Engineer: The target is the U8 snoRNA-decapping enzyme of Mizuhopecten yessoensis.

Target sequence: MSETGWGQLAPYENYGRVDDRKEDFLVISYNEATSEKYATHKHASHTMLLARDPRVLWDLYPSRAAILMQMRFDGVIGFPGGLVDPGEDPVEAANREMVEEVGLDLTKHSISKDNHITSFFNARKSLVLHFFGLEVTLGEFCDIERRNLQAPDYGSEVLFYYSIHQDI

Starting nanobody: EVQLQESGGGLVQAGGSLRLSCAASGRTFSIIGIGWFRQAPGKEREFVAEIVLRRGYAYYADSVKGRFTISRDNAKNTVYLQMNSLKPEDTAVYYCAADLSASFFYDYWGQGTQVTVSS

Predicted structure:
Amino acid sequence: MSETGWGQLAPYENYGRVDDRKEDFLVISYNEATSEKYATHKHASHTMLLARDPRVLWDLYPSRAAILMQMRFDGVIGFPGGLVDPGEDPVEAANREMVEEVGLDLTKHSISKDNHITSFFNARKSLVLHFFGLEVTLGEFCDIERRNLQAPDYGSEVLFYYSIHQDI
Amino acid sequence: EVQLQESGGGLVQAGGSLRLSCAASGRTFSIIGIGWFRQAPGKEREFVAEIVLRRGYAYYADSVKGRFTISRDNAKNTVYLQMNSLKPEDTAVYYCAADLSASFFYDYWGQGTQVTVSS
């Protein structure tokens, strides 16, 4: 951690897309989000892959964790994920997207309901979003990064981006 | 980099039909989905229907399910909204919008086309 807490940003409401408002996204439980009420809505699943990282970067900055984010060809930065297909549940979609976009080896790491962080409902878009977290060791994280170049969707939809943040 | 142009709006009697078109130009290979939204006077813009282009899946708001059908013509880079059994409450400006990011943020919007359903 830096000694002064510097690196503060302007209020985050200035960094989002202009057509989305924070208040348009209502937090709902996984059980409500997967209930009959939302069965015909469009669903998407996204996953934060993270590793705790005790290293000190450039001998100056303690790293706290690494997270995997991606840049798409349109320049949007976000977490790996996408649409839940008909007949698929949000956990199945999260795993499928991690294989497709990240090259995750499901025999070593997989996402379950226990990895669920939160779900959101956006009425204006008729959209339900599911967010999962998958923590791995730093060594495993680095192995996944190295294999990311071989993911089926790499180069067509996804550019790899590694973000380092203090005080996660 | 993506431009969207709606057409096909107009005045129609209740029970009638209209077909709206959304023609896309520019970097159309980046478009993941094209949706239709509508806004009546004094109301917020609301979702109507969307087609996910790669997979061909269609989604509908409950208020239009069974009456509206969304489809595409890839050769013309055009998405259609067939609106049947129209009701006065369907009166609105209809917009098409493109989602390029799979984050379901609609970055590009058309100018809108007016649909008026008289009783």

Analyst: All structures here are computed, and each change's effect is inferred from a prediction of the interface, not measured.

Engineer: Numbering each chain sequentially, what does the replacement R55K do in the binder's CDR2?

Analyst: The starting design has no reliable pose, so R55 has no assignable partner. The replacement is predicted to be beneficial, and this design becomes the incumbent. K55 forms a salt bridge with target D85. Arginine is also positive, so charge alone doesn't explain the difference.

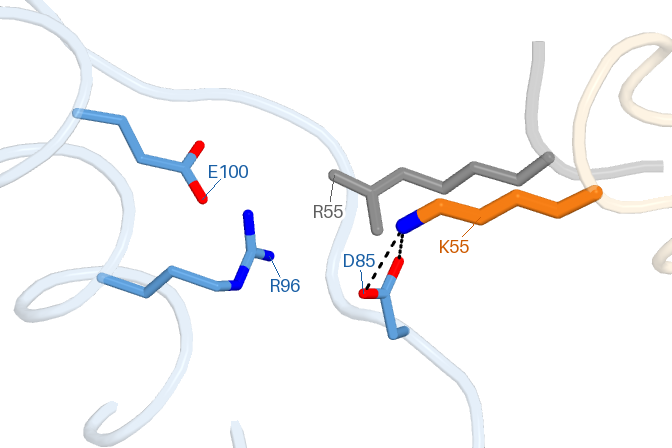
R55K near target D85, R96 and E100, with the old side chain gray, the new orange and target residues blue. Throughout, dashed lines are the polar contacts of just the one model drawn; some don't hold up in repeat predictions, and the text doesn't count them.

Engineer: What about E50R in CDR2, with F105I and Y106K in CDR3?

Analyst: Binder E50 makes a salt bridge with target K42, F105 lies against target R17 and D20, and Y106 hydrogen-bonds to K42. The step is a large predicted loss. No dependable pose remains. Two new positive charges near a lysine may repel it, though no replacement is isolated.

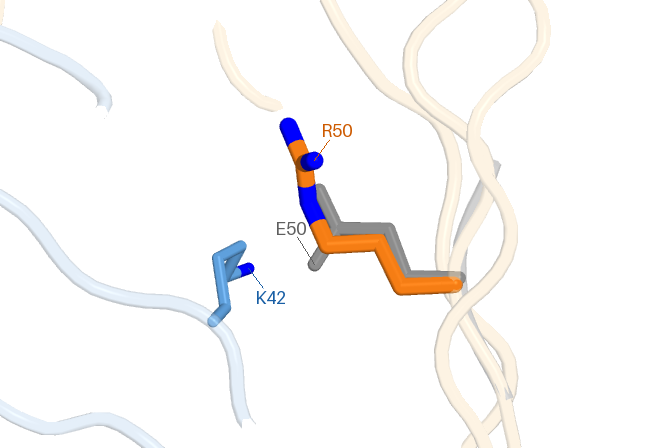
E50R overlaid on the earlier pose, beside target K42.

Engineer: And E50Q alone?

Analyst: This changes the same partner of target K42, and is predicted to be strongly deleterious. The binder again has no settled placement. Glutamine keeps glutamate's size but lacks its charge, suggesting that the salt bridge is what matters.

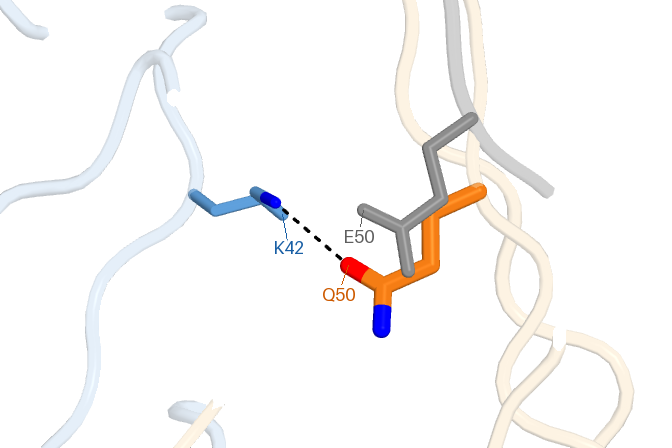
E50Q beside target K42.

Engineer: How does Y57H fare in CDR2?

Analyst: Binder Y57 rests against target D85 and P86. Histidine is far inferior by the score, leaving the pose uncertain. Tyrosine's broad ring probably covers the proline in a way that a smaller, more polar ring cannot.

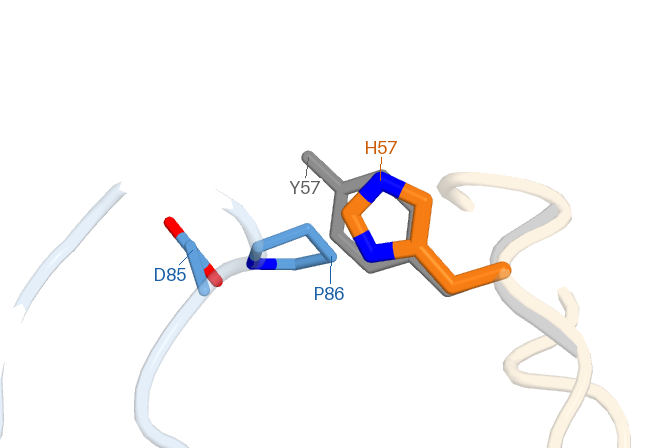
Y57H overlaid on the earlier pose, near target D85 and P86.

Engineer: Suppose we combine V52I in CDR2 with A102S in CDR3.

Analyst: Binder V52 touches target L83, while A102 has no consistent partner. The pair is predicted to be helpful and is carried forward. I52 stays on L83, binder Y57 now joins it, and S102 grazes target H46 and G82. Fuller hydrophobic coverage of L83 may contribute, but the credit cannot be divided.

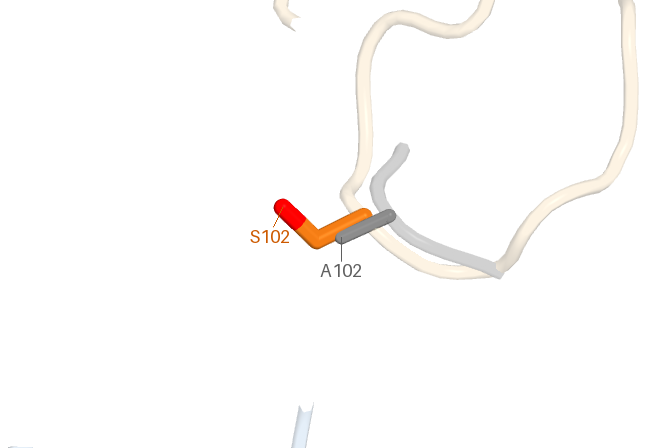
A102S, with no target residue close enough to be drawn.

Engineer: What happens with F104Y and F105L in CDR3?

Analyst: Binder F104 nestles among target K42, A44, L83, L127 and L129, with a backbone hydrogen bond to K125. F105 contacts target R17 and D20. Together the replacements are predicted to be very harmful. Y104 adds a hydrogen bond to target H46 but leaves K42, while L105 only brushes D20 and K125. Binder framework residue F47 loses its contacts with target R124 and K125. Accommodating the hydroxyl may displace the binder, although either replacement could be responsible.

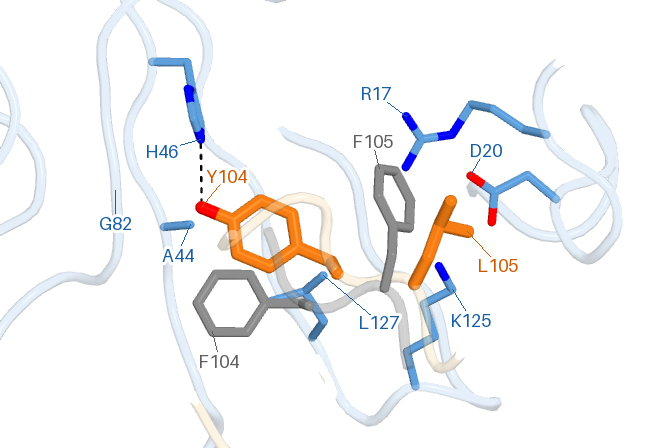
F104Y and F105L among target R17, D20, A44, H46, K125 and L127.

Engineer: And K55S with Y59Q, both in CDR2?

Analyst: Binder K55 pairs with target D85, though it is also near the positive R96, and Y59 leans on target H41 and K42. The predicted loss is large, with no trustworthy pose. Removing a charge pair and an aromatic surface together plausibly leaves this loop with too little hold.

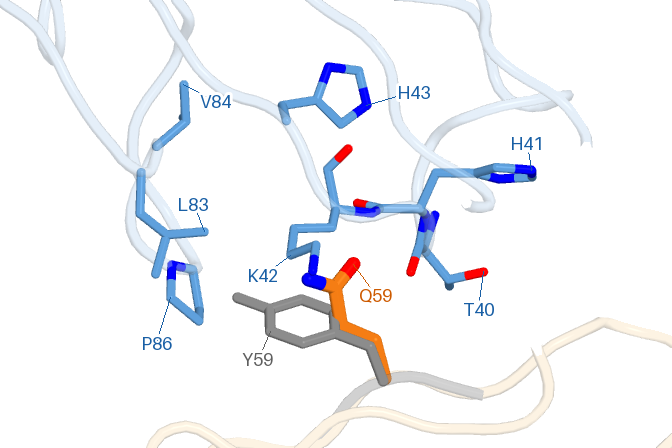
Y59Q overlaid on the earlier pose, near target H41, K42 and L83.

Engineer: Consider S30V in CDR1, Y57M in CDR2 and L100R in CDR3.

Analyst: Binder S30 contacts target F73, Y57 spans L83, D85 and P86, and L100 skims F73 and D74. This variant is inferior by the score. V30 keeps F73, but M57 retains only P86. R100 gains a salt bridge to D74 while approaching the target's positive R17, and binder S101 loses its backbone bond to target R72. Repulsion and reduced coverage may outweigh the new bridge.

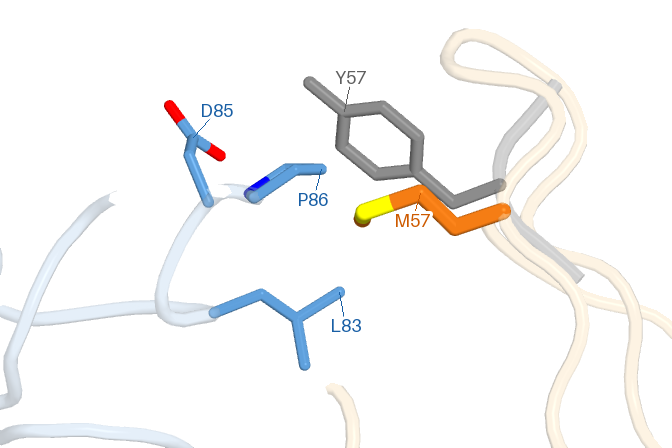
Y57M beside target L83, D85 and P86.

Engineer: What of S30I, Y59D and S101F, one in each CDR?

Analyst: Binder S30 sits against target F73, Y59 against H41 and K42, and the backbone of S101 bonds to R72. The combination is predicted to be severely deleterious. No convincing pose emerges. Losing the ring at 59 or crowding position 101 could each account for that.

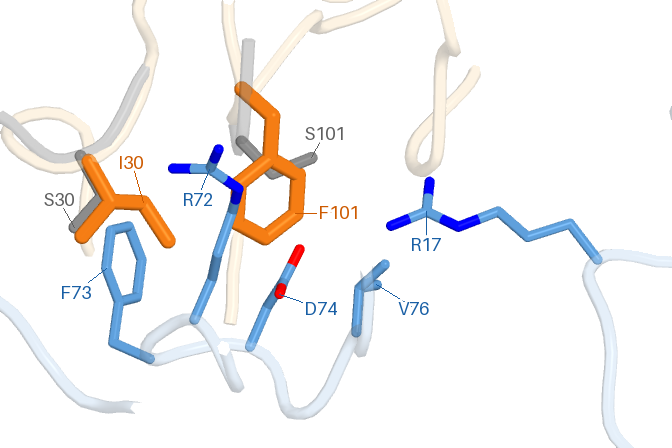
S101F and S30I overlaid on the earlier pose, near target R17, R72, F73 and D74.

Engineer: How about S103D and Y106N in CDR3?

Analyst: Binder S103 hardly reaches target R17, while Y106 hydrogen-bonds to target K42 and lies along K125. This is a predicted gain, giving a new incumbent. D103 hydrogen-bonds to target H46, N106 bonds to K125, and binder S102 settles against target G82. Short hydrogen-bond acceptors seem to suit these basic surroundings, though neither is tested alone.

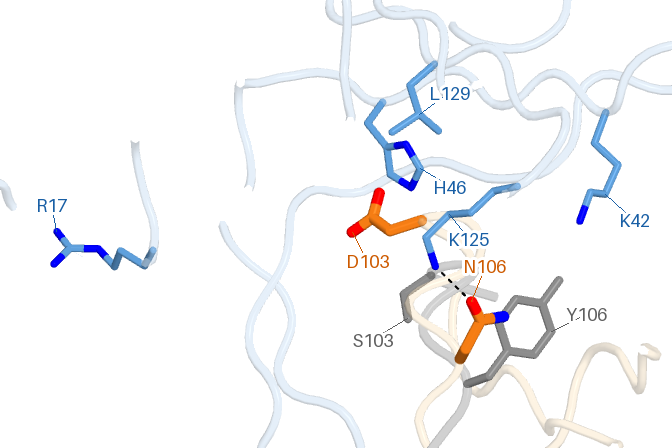
Y106N and S103D near target R17, K42, H46 and K125.

Engineer: What if we restore three original residues with K55R, S102A and D103S?

Analyst: Binder K55 pairs with target D85, S102 touches G82 and bonds to the L83 backbone, and D103 bonds to H46. The reversion is far inferior by the score. R55 keeps the salt bridge, but A102 and S103 lose those hydrogen bonds, and binder F104 slips off target K42 and L127. The polar pair may help seat F104, although an effect of R55 cannot be excluded.

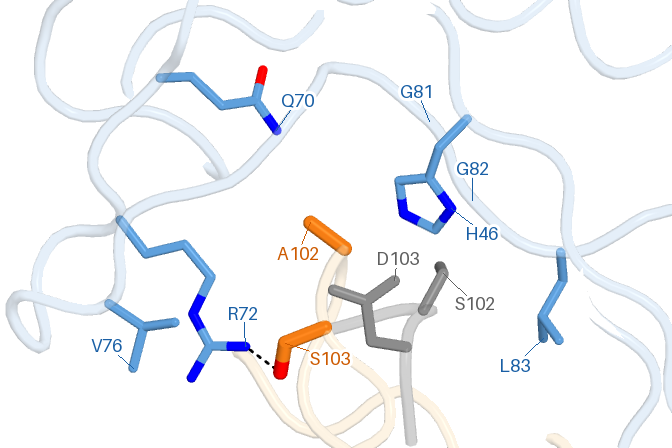
S102A and D103S near target H46, R72, G81, G82 and L83.

Engineer: Take Y57W, F104I and N106Q together.

Analyst: Binder Y57 covers target L83, D85 and P86, F104 contacts K42, L83 and L127, and N106 bonds to K125. The step is predicted to be highly harmful, and the binder's placement becomes unreliable. Reshaping two well-fitted aromatics may spoil the packing, and the longer amide could also contribute.

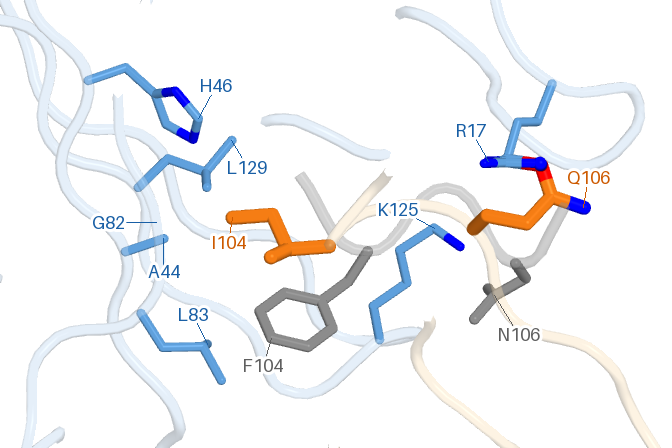
F104I and N106Q near target A44, H46, L83, K125 and L129.

Engineer: What do Y59W, F105W and D107T do?

Analyst: Binder Y59 rests on target H41 and K42, and F105 now just brushes V76 and K125. D107, in CDR3, pairs with target R72 near the like-charged D74. They bring a large predicted loss. The pose shifts: W59 trades H41 for L83, W105 makes little contact, and T107 bonds to K125 instead of R72. Extra bulk and the missing charge are both plausible causes.

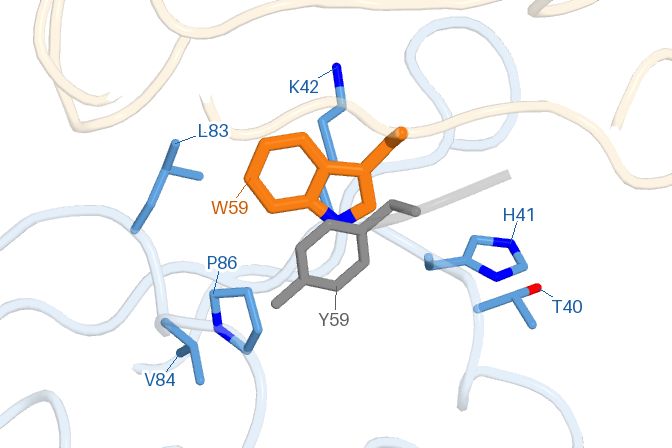
Y59W near target H41, K42 and L83.

Engineer: And L100V by itself?

Analyst: Binder L100 lies against target R72. Shortening it is predicted to be neutral, so the incumbent stays. V100 makes lighter contact, and binder F104 loses its backbone bond to target K125. Meanwhile binder D103 pairs with target R17, and S102 bonds to the target's G81 backbone. These changes may roughly cancel.

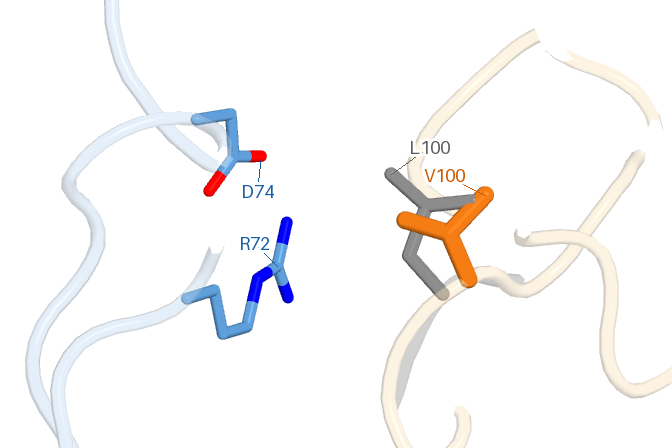
L100V beside target R72 and D74.

Engineer: How do K55L, F104W and F105I compare?

Analyst: Binder K55 bridges to target D85, F104 fits against K42, L83 and L127, and F105 is lightly engaged with V76 and K125. The set is predicted to be strongly deleterious, with no credible pose. Leucine cannot form the bridge, and tryptophan may overfill the site at 104, but their effects are not separated.

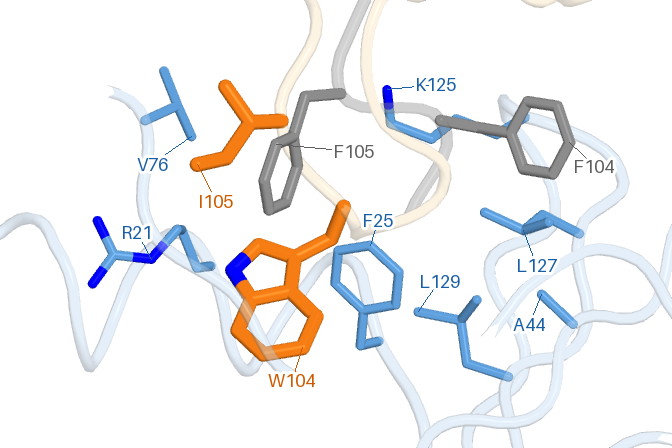
F104W and F105I overlaid on the earlier pose, near target F25, A44, K125 and L127.

Engineer: What about F29G in CDR1 with S102R?

Analyst: Binder F29 contacts target F73, and S102 sits at G82 while bonding to the L83 backbone. The pair is predicted to be harmful. G29 has no lasting contact, and R102 keeps G82 without the hydrogen bond. Either the lost aromatic contact or a long side chain against the target backbone could explain it.

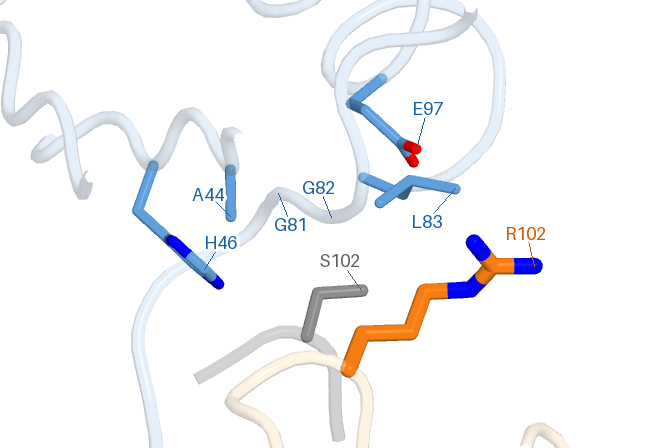
S102R near target H46, G81, G82 and L83.

Engineer: Suppose I34M in CDR1 accompanies L100V and F105L.

Analyst: Binder I34 has no regular target partner, L100 contacts target R72, and F105 grazes V76 and K125. The result is superior by the score and becomes the incumbent. M34 still makes no steady contact and V100 little, but L105 fits against target R17, F25 and K125, with a backbone bond to K125. Since L100V alone is neutral, L105 is a plausible contributor, though M34 could act indirectly. The earlier loss with F105L may therefore reflect F104Y or the different surrounding loop.

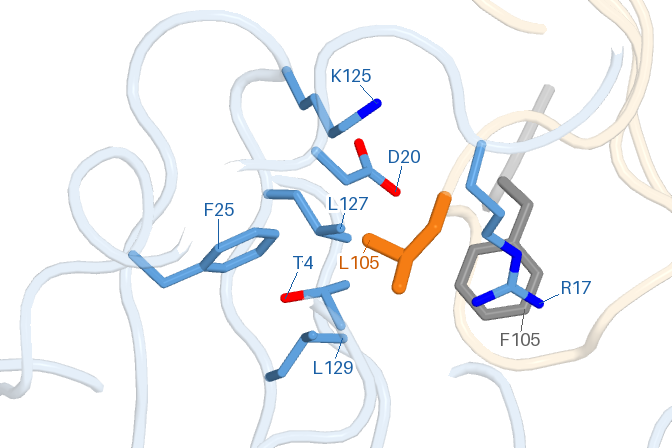
F105L near target R17, F25, K125 and L127.

Engineer: And R54S in CDR2 with S101G?

Analyst: Binder R54 has no persistent contact, while S101 hydrogen-bonds to target R17. The step is predicted to be harmless but no improvement, so the incumbent remains. S54 stays unengaged, G101 only skims R17 and R72, and binder L105 loses its backbone bond. Binder D107 regains a salt bridge to target R72, perhaps compensating.

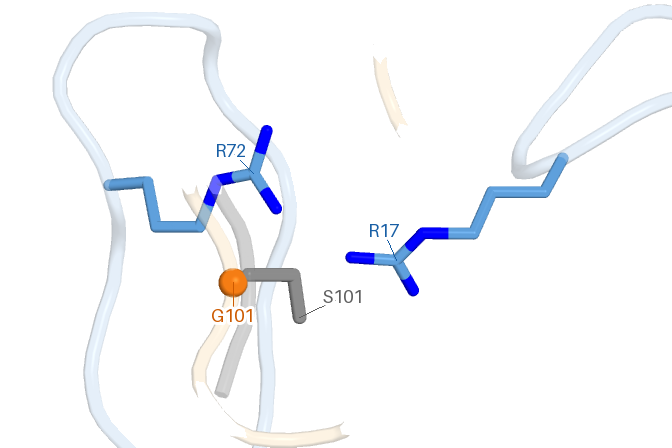
S101G beside target R17 and R72.

Engineer: Which design is best overall?

Analyst: The one carrying I34M, V52I, R55K, L100V, A102S, S103D, F105L and Y106N. It is far superior to the start by the score, with a confidently predicted interface.

Final sequence: EVQLQESGGGLVQAGGSLRLSCAASGRTFSIIGMGWFRQAPGKEREFVAEIILRKGYAYYADSVKGRFTISRDNAKNTVYLQMNSLKPEDTAVYYCAADVSSDFLNDYWGQGTQVTVSS

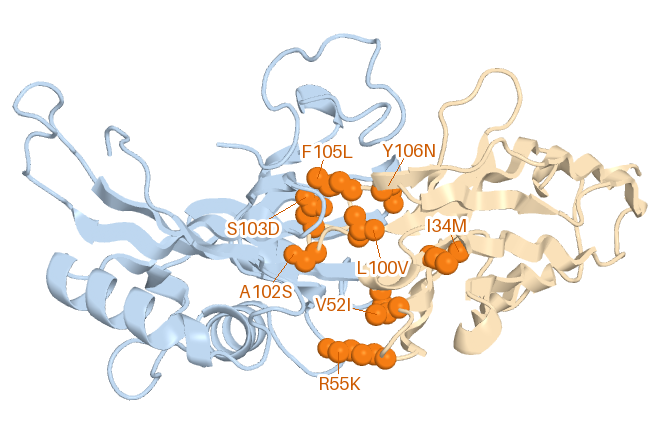
The final complex, with the target pale blue, the binder pale orange and side chains that differ from the start as orange spheres.

Engineer: So what does this target want from a binder?

Analyst: In CDR2, the predictions favor a negative charge at 50 for target K42 and tyrosine at 57 over L83, D85 and P86, the two choices supported by single replacements that lose heavily. They also favor lysine at 55 for D85 and, on combined evidence, isoleucine at 52 for L83 and tyrosine at 59 for H41 and K42.

In CDR3, they favor phenylalanine at 104 among target K42, A44, L83 and L127, with leucine at 105 against R17, F25 and K125. Short polar residues suit the rest: S102 for target H46 and G81, D103 and D107 for R17, and N106 for K125.

The unchanged framework also contributes in the model. Binder E44 pairs with target R21 and R124, R45 pairs with D19, and F37 and F47 lie against K125.

Binder positions 54, 100 and 101 appear to tolerate smaller residues. The predictions argue against removing the charge at 50 and, less directly, against replacing the rings at 59 and 104, putting bulk at 102, or adding positive charges facing the target's lysines and arginines.